The binder, a 66-residue minibinder, covered a surface of aspartate racemase from Liquorilactobacillus vini in which largely nonpolar strands are flanked by helices bearing charged side chains. All structures, and all effects on binding, were computed by a prediction model rather than measured.

Target sequence: MKKLGLIGGMGPVSTIDYYQKLVVGFQQDHPQSCPPIVIDSLDVFELLKLEEQNDQAKLFRQLETSIENLTAAGAEYAALTANTPHMIFEELQAASPIPLVSILDPVGEAIKDHQQKKWHF

Starting binder sequence: HLSEEEKEELIEELKENFEEKILALILQYGEALEDDDEDADEILEEINEWREEKIEEYAELIEELQ

Predicted starting complex, target first:
């Protein structure tokens, strides 16, 4: 398995849960082995402030920097563990030197899509 | 008409079901990247298609909650 980077800390409890599930899932097919994983734990309170300020440019830069950190640590693909809007994810993928996978909560995206339809006549 | 508690429980179940499959696919993608790049592209495409399908499905369910 190539080294996986997790963009986590958003929240930290969910990141721990994802890590545990990834390890257990890997061991189903690889007894007595652990998957190669590196975690970049971001400050969820800083990211929440950026969201409250609607500062999408700084939010994008925080996530882009995390991808750079994971790549420098030897990650060969990365997963976002936060509810990142689909458009930000597409832009991150275009800028990323490694493949990105979204663990993006589809319920959160569905709520946003539904609200946008109601607000955009 | 669901109560607020029932709506929260449904949302959590949908998240858990999605998480289980996506984490398995993330592991498969990392193995495919090591062994065969062509299989990796197929797995990544499956992740994206399944995610888009679930977003549409969940949008319909959420409309029923309102």
């Amino acid at each position: 398995m190539k080294k996986l980077g997790l963009i986590g800390g958003m929240g930290p409890v969910s990141t721990i849960d994802y890590y545990q599930k990834l390890v257990v899932g890997f061991q189903q097919d690889h007894p007595q082995s652990c998957p190669p994983i590196v975690i970049d734990s971001l400050d969820v309170f800083e990211l929440l402030k950026l969201e409250e300020q609607n500062d999408q440019a700084k939010l994008f830069r925080q996530l882009e920097t995390s991808i750079e950190n994971l790549t420098a640590a030897g990650a060969e693909y990365a997963a976002l563990t936060a509810n990142t809007p689909h458009m930000i994810f597409e832009e991150l993928q275009a800028a990323s030197p490694i493949p990105l996978v979204s663990i993006l909560d589809p319920v959160g995206e569905a709520i946003k899509d539904h609200q946008q339809k109601k607000w955009h006549f | 008409h669901l109560s607020e508690e029932e709506k929260e429980e449904l949302i959590e179940e949908l998240k858990e079901n999605f998480e289980e499959k996506i984490l398995a696919l993330i592991l498969q993608y990392g193995e495919a990247l090591e062994d065969d790049d062509e299989d990796a592209d197929e797995i990544l495409e499956e992740i994206n298609e399944w995610r888009e399908e679930k977003i549409e499905e969940y949008a319909e369910l959420i409309e029923e909650l309102q």

The binder's first helix ran from target Val107 across Tyr18, Lys21 and Leu22 to Tyr77 and the N-terminus. Its second helix lay along the target from Val101 to His114. Each round introduced edits into the template, the best binder up to that point.

## Round 1

I11Y with I62V vs. the starting template: stronger predicted binding. In the first helix, Tyr11 kept the contact with target Val107 and also reached Ile111. In the second, Val62 settled against target Ala110 and His114, where isoleucine had only grazed the surface. Binder Glu63 also gained a salt bridge to target Lys117. A closer fit along this target helix may explain the gain, and both edits entered the template.

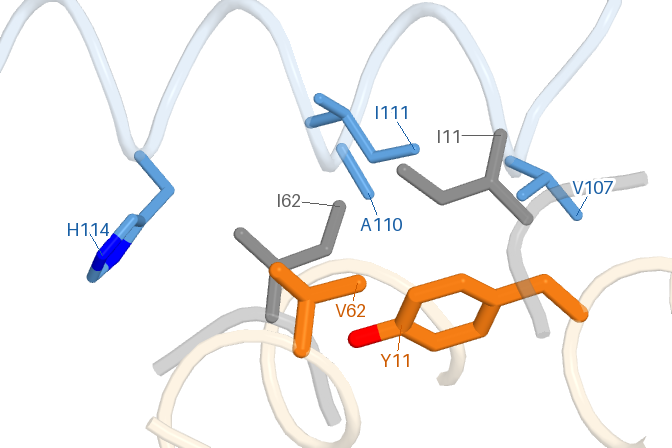
I11Y and I62V beside target Val107, Ala110, Ile111 and His114, with old side chains gray, new ones orange and target residues blue. Only one of the repeated predictions is pictured each time, with dashes for its possible hydrogen bonds; the discussion ignores those that don't recur across predictions.

## Round 2

The complex bearing I22F and L44K was predicted to be looser than that of the template. Phe22 lay against target Ser102 and Ile103, while Lys44 hydrogen-bonded to target Gln93 and the Leu100 backbone. Both original residues had made little contact. Binder Arg51 lost its packing on target Ser102, however, so the new contacts may have come at a neighbor's expense.

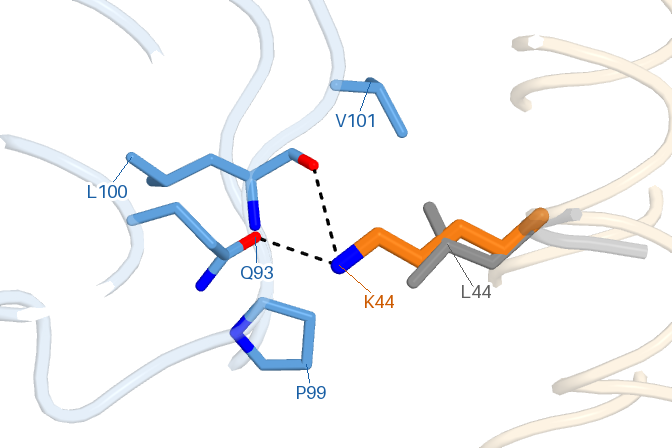
L44K with target Gln93, Pro99, Leu100 and Val101.

## Round 3

Predicted binding by the Y29F/Q66N variant resembled that of the template. Phe29 covered target Tyr77, Pro99 and Val101 as tyrosine had, suggesting that the hydroxyl mattered little. At the binder's C-terminus, the shorter Asn66 still rested on target His114. Neither edit was retained.

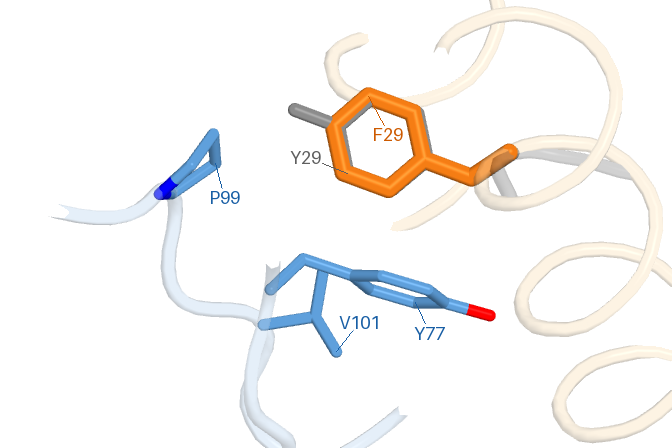
Y29F with target Tyr77, Pro99 and Val101.

## Round 4

Y29W vs. the template: weaker predicted binding. The indole kept the tyrosine's partners and extended to target Leu100, but binder Ile26 no longer packed against target Tyr77. In this background, the larger ring may have disturbed the adjacent packing.

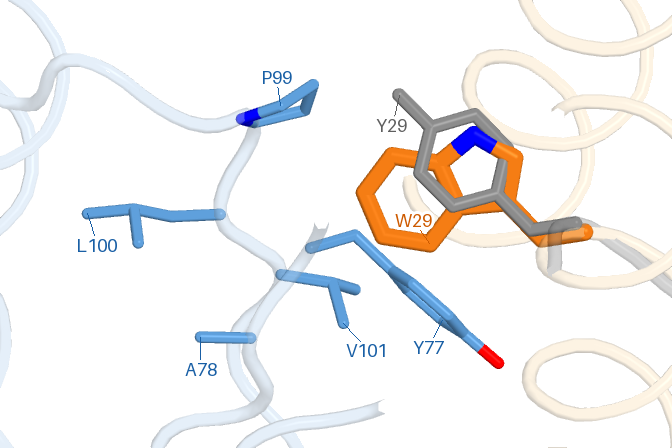
Y29W with target Tyr77, Ala78, Pro99, Leu100 and Val101.

## Round 5

With E19D and G30N, the modelled complex was far looser than with the template. Asp19 reproduced the glutamate's contacts, including a salt bridge to target Lys21 and an unfavorable approach to Asp17. Gly30 had formed a backbone-to-backbone hydrogen bond with target Lys2; Asn30 instead placed a side chain among Met1, Lys2 and Tyr77. Despite its new hydrogen bonds, binder Ile26 lost its contact with target Leu4 and its backbone bond to Tyr77. Crowding at position 30 was therefore a plausible cause.

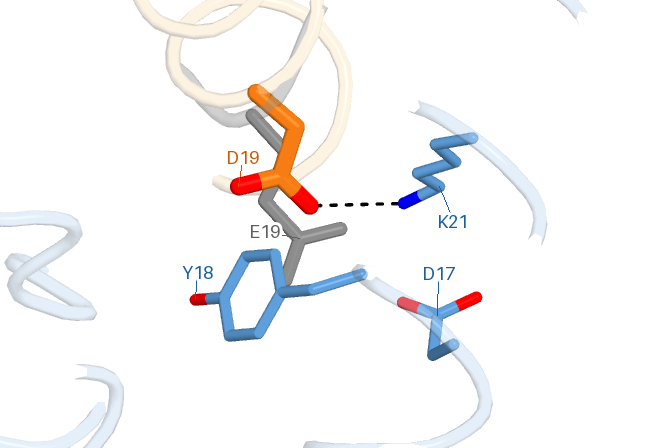
E19D with target Asp17, Tyr18 and Lys21.

## Round 6

Computed binding by the L14N/E19R/E31D/E63Q variant trailed that of the template. Arg19 formed a salt bridge with target Asp17 but gave up the one with Lys21, and Asp31 added hydrogen bonds to target Met1 and His30. Asn14 lost the leucine's faint contact with target Val107, and neutral Gln63 lost the salt bridge to target Lys117. The losses apparently outweighed the additions.

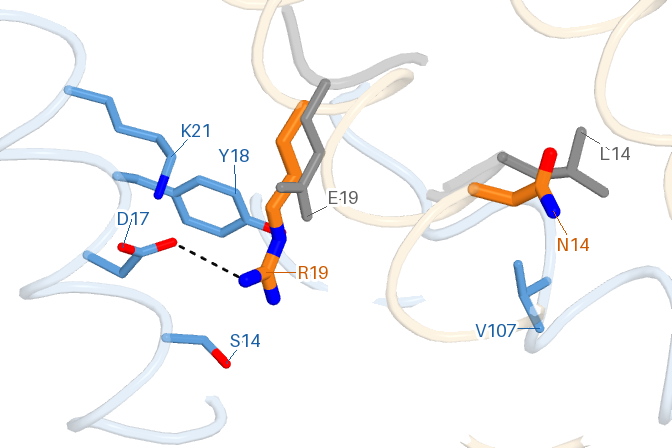
E19R and L14N with target Ser14, Asp17, Tyr18, Lys21 and Val107.

## Round 7

G30A with E31L vs. the template: far weaker predicted binding. The model could not place this variant reliably, so its contacts were uncertain. In the template, Gly30 met the target's Lys2 backbone and Glu31 lay on Met1. An added methyl group at so close an approach could have been disruptive, as could the loss of the polar glutamate.

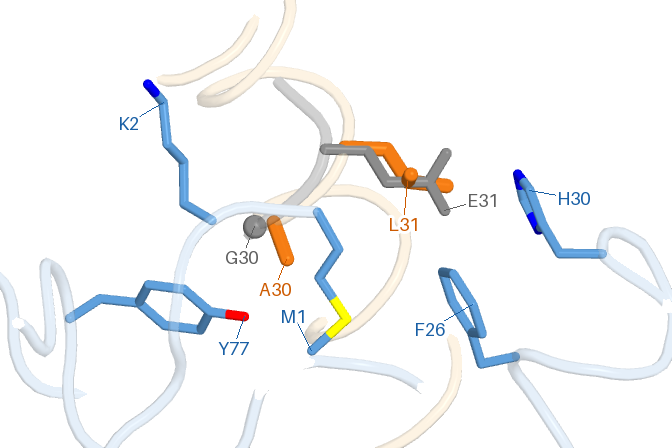
G30A and E31L with target Met1, Lys2, Phe26, His30 and Tyr77.

## Round 8

The complex bearing I55K was predicted to be about as tight as that of the template. Isoleucine at this second-helix position had contacted target Leu104 and Pro106, whereas lysine retained only Leu104. Its aliphatic stem seemed an adequate substitute, but the edit was not kept.

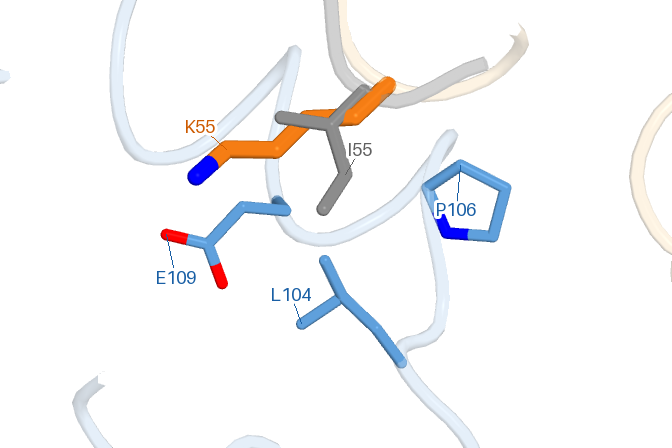
I55K with target Leu104, Pro106 and Glu109.

## Round 9

Predicted binding by the L14I/L23D/I47Y/V62W variant fell far behind that of the template. Leu23 had nestled among target Tyr18, Lys21 and Leu22, but Asp23 touched only Lys21. Tyr47 exchanged packing on target Val101 for a hydrogen bond to the Ser102 backbone, Trp62 lost target Ala110, and Ile14 gained firmer contact with target Val107. Replacing the central leucine with a charge was a likely liability, although its effect was not isolated.

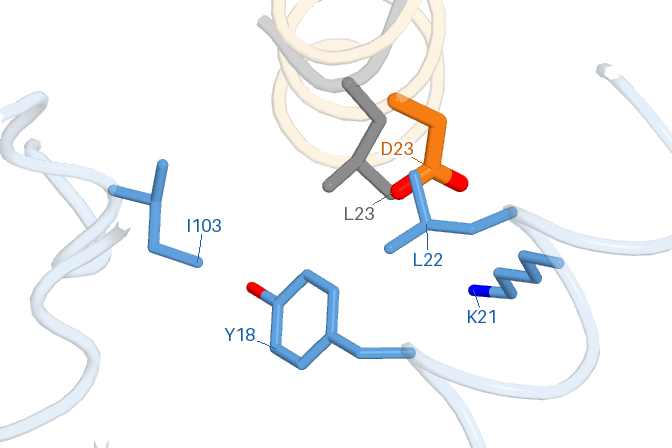
L23D with target Tyr18, Lys21, Leu22 and Ile103.

## Round 10

Y11H with F18I vs. the template: weaker predicted binding. His11 still touched target Val107 but no longer reached Ile111. Ile18 stayed on target Pro106, though without an aromatic face to lay against the proline ring. Either reduction in side-chain size could have left this nonpolar patch less well covered.

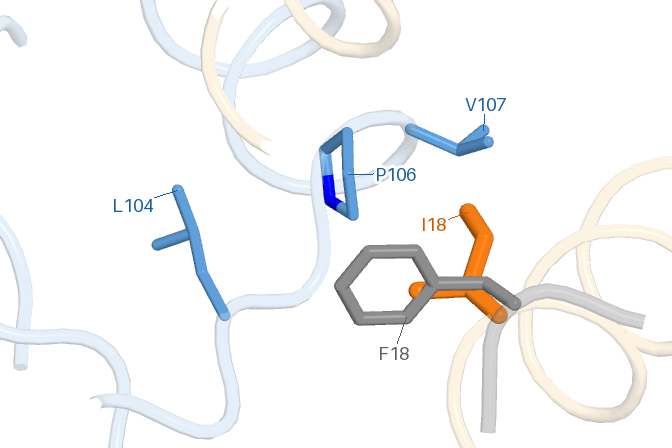
F18I with target Leu104, Pro106 and Val107.

## Round 11

With K15R, the complex was computed to differ little in strength from that of the template. Lysine had only brushed target Asp105 and Val107, whereas arginine packed against both and formed a salt bridge with Asp105. The added contacts did not explain the unchanged outcome, and the template kept Lys15.

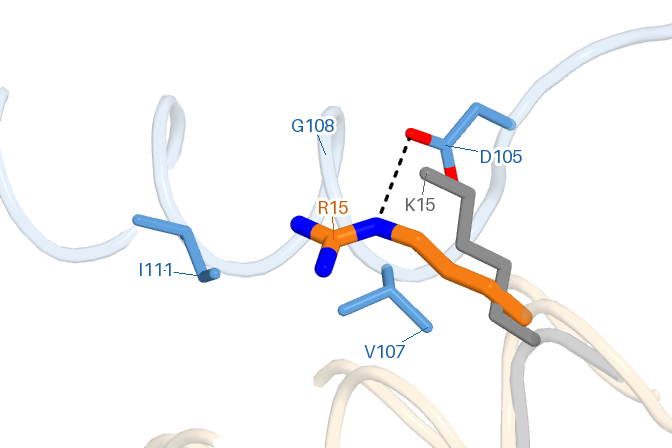
K15R with target Asp105, Val107, Gly108 and Ile111.

## Round 12

Modelled binding by the E31I/E34P/I55P/Y58H variant lagged far behind that of the template. No dependable binding arrangement emerged. The edits removed the glutamates lying on target Met1 and the side chains covering Leu104, Pro106 and Val107. They also put a proline, which lacks a backbone amide hydrogen, into each binder helix and may have distorted the fold.

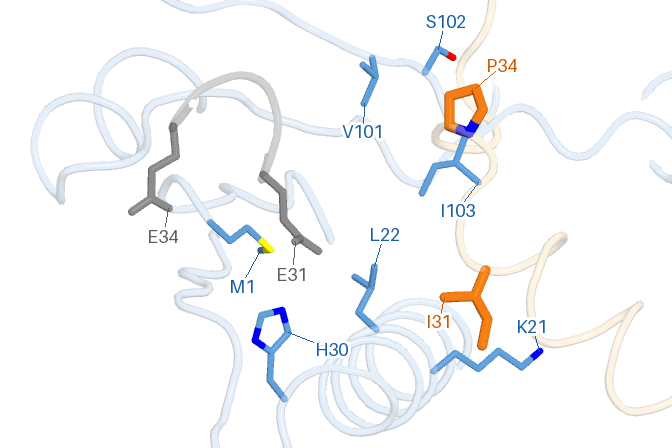
E34P and E31I, with the variant laid onto the earlier design's pose, shown with target Met1, Lys21, Leu22, His30 and Val101 to Ile103.

## Round 13

L14P, L33Y, Y58R and E63A vs. the template: far weaker predicted binding. Tyr33 lost the leucine's contact with target Tyr77, Arg58 lost the tyrosine's contact with target Pro106, and Ala63 could not pair with target Lys117. Pro14 scarcely met the target and may have strained the first helix. With losses this dispersed, no single cause could be assigned.

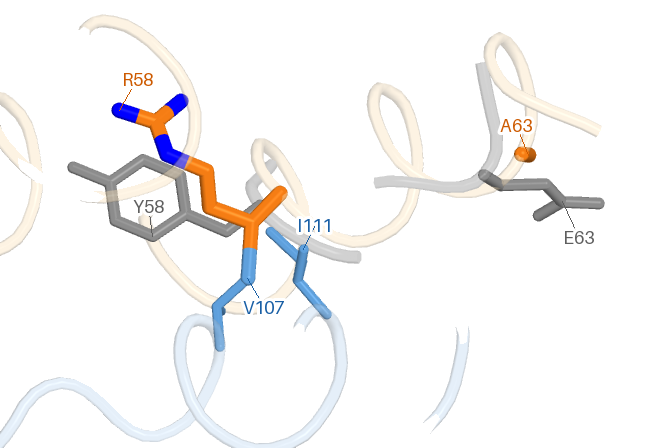
Y58R and E63A with target Val107 and Ile111, the old binder laid onto the new pose.

## Round 14

The complex bearing R51Q was predicted to be tighter than that of the template. Arginine had simply rested on target Ser102 and Leu104. Glutamine kept the Leu104 packing and hydrogen-bonded to the backbone of both residues. Its shorter amide, both a donor and an acceptor, appeared well matched to this exposed main chain. Binding was computed to improve even though binder Tyr58 lost contact with target Val107 and binder Glu16 approached the like-charged target Asp17. R51Q joined the template.

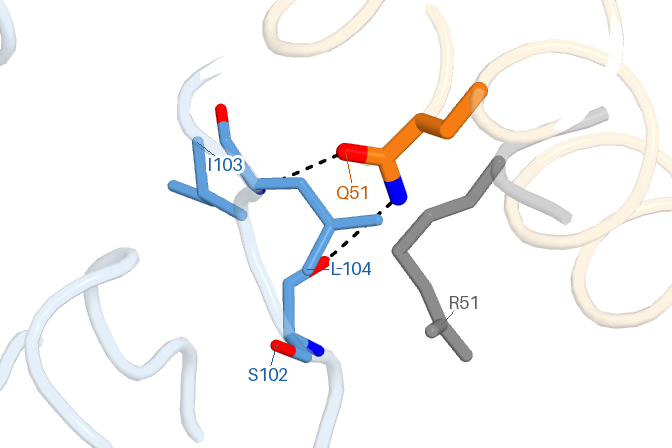
R51Q with target Ser102, Ile103 and Leu104.

## Round 15

Computed binding by the L23E/E34Y/I55L/Y58L variant fell far short of that of the template. Its position on the target was too uncertain for contacts to be assigned. As in round 9, an acid had replaced the leucine facing target Tyr18, Lys21 and Leu22. The other edits altered the binder's contact points with target Met1 and the region around Pro106, and could also have contributed.

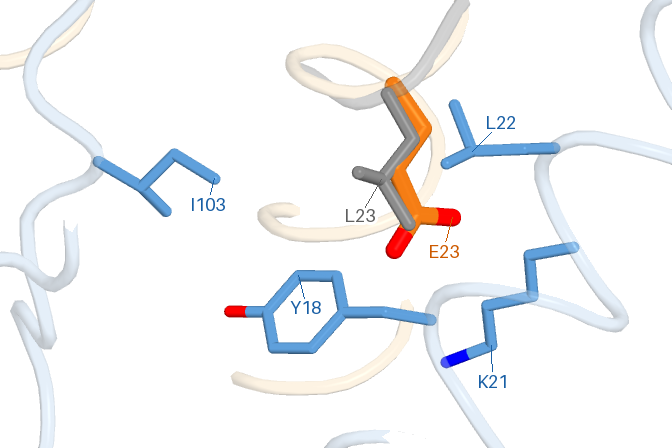
L23E with target Tyr18, Lys21, Leu22 and Ile103.

## Round 16

I55K with E63D vs. the template: stronger predicted binding. In this template, Glu63 had made only glancing contact with target His114; Asp63 hydrogen-bonded to it and formed a salt bridge with Lys117. Lys55 kept target Leu104 and Pro106 but lost Glu109, while binder Phe18, Tyr58 and Val62 gained packing nearby. The neutral result for I55K in round 8 pointed toward the aspartate, although the template had since changed. Both edits were carried forward.

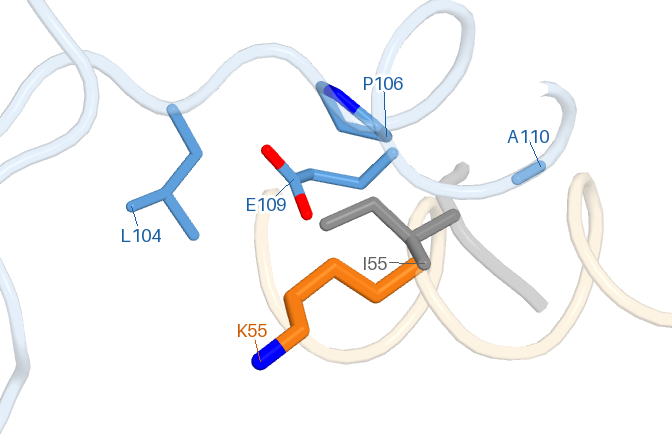
I55K with target Leu104, Pro106, Glu109 and Ala110.

## Round 17

With K15R, E19A, Y29W and Q66N, the modelled complex was tighter than with the template. Arg15 again paired with target Asp105, Trp29 again reached target Leu100, and Asn66 stayed on target His114. Ala19 packed on target Tyr18 and Lys21, giving up the salt bridge but removing a negative charge near Asp17. Binder Leu14, Leu33 and Glu34 gained contacts, while binder Ile26 lost target Tyr77.

K15R alone had been neutral and Y29W alone unfavorable, and Q66N had appeared in a neutral pair. The gain might thus reflect E19A, the combination or the altered template. All four edits were retained.

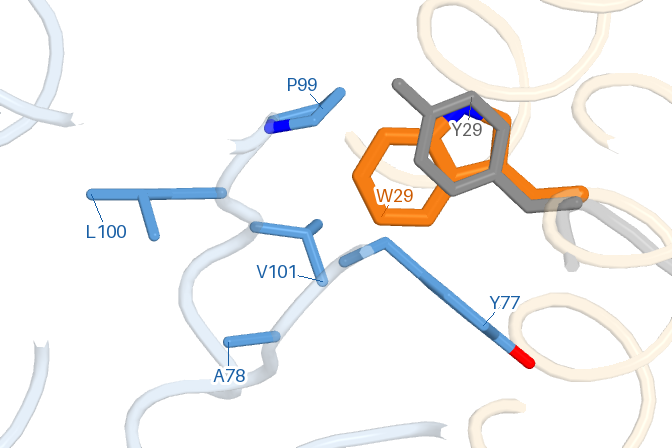
Y29W with target Tyr77, Ala78, Pro99, Leu100 and Val101.

## Round 18

Predicted binding by the R15W/F18L/L23N/G30A variant trailed that of the template by a wide margin. Trp15 made new contacts, including a hydrogen bond to target Asp17, but forfeited the Asp105 salt bridge. Leu18 lost target Leu104. Asn23 kept the leucine's neighbors but presented a polar amide to them, and Ala30 pressed on target Tyr77. Nearby, binder Glu31 and Leu33 lost contact with the target's N-terminus. The outcome fitted the earlier results at positions 23 and 30 without separating their effects.

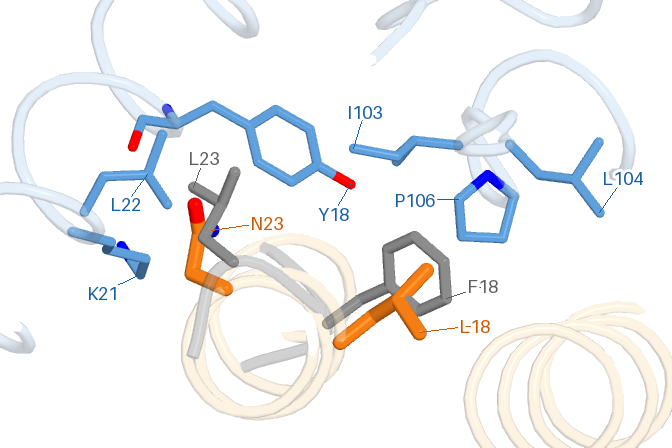
L23N and F18L with target Tyr18, Lys21, Leu22, Ile103, Leu104 and Pro106.

## Round 19

I22L, L27A, E31Q and D63E vs. the template: weaker predicted binding. Leu22 gained packing on target Ile103, Gln31 traded a hydrogen bond to target His30 for one to the Met1 backbone, and Glu63 preserved the aspartate's interactions. Ala27 no longer reached target Leu22 or Phe26. That lost hydrophobic contact was the most evident explanation, though it was not tested alone.

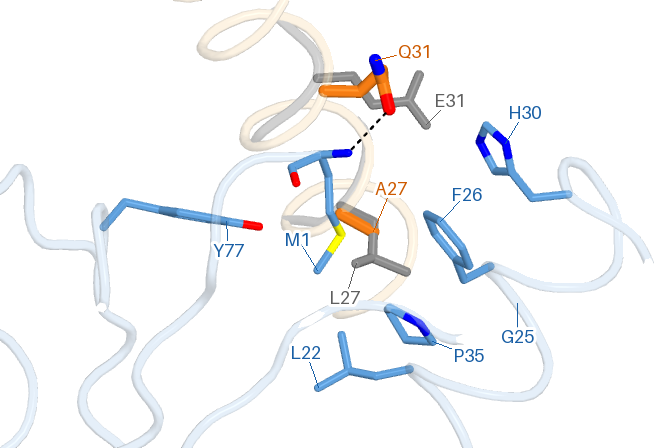
L27A and E31Q with target Met1, Leu22, Gly25, Phe26, His30, Pro35 and Tyr77.

## The resulting design

The best design was that of round 17, carrying I11Y, K15R, E19A, Y29W, R51Q, I55K, I62V, E63D and Q66N. Its interface was modelled with confidence, and it was predicted to bind far more strongly than the starting binder.

Final binder sequence: HLSEEEKEELYEELRENFAEKILALILQWGEALEDDDEDADEILEEINEWQEEKKEEYAELVDELN

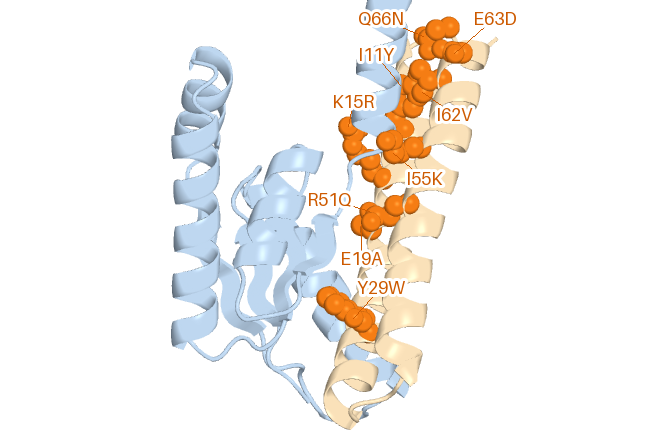
The whole final complex, with the target pale blue, the binder pale orange and side chains that differ from the start as orange spheres.

The predictions favored a hydrophobic center, with binder Leu23, Ile26 and Leu27 covering target Leu4, Tyr18, Leu22, Phe26, Val101 and Ile103. They favored aromatic side chains at binder positions 11, 18 and 58 over target Pro106, Val107 and Ile111, and a compact valine at 62. Position 29 accommodated an aromatic ring over target Tyr77 and Pro99, with tryptophan's value depending on context.

Among polar contacts, the clearest preference was for glutamine at binder position 51, bonding to the target backbone at Ser102 and Leu104. The best design also placed an acid at 63 against target His114 and Lys117, arginine at 15 against Asp105, and an uncharged alanine at 19 near Asp17.

The predictions disfavored variants with a side chain at binder position 30, a polar or acidic residue at 23, a shortened side chain at 27 or proline within a helix, although each was tested only alongside other edits. Added contacts did not reliably improve predicted binding, particularly when neighboring packing was lost.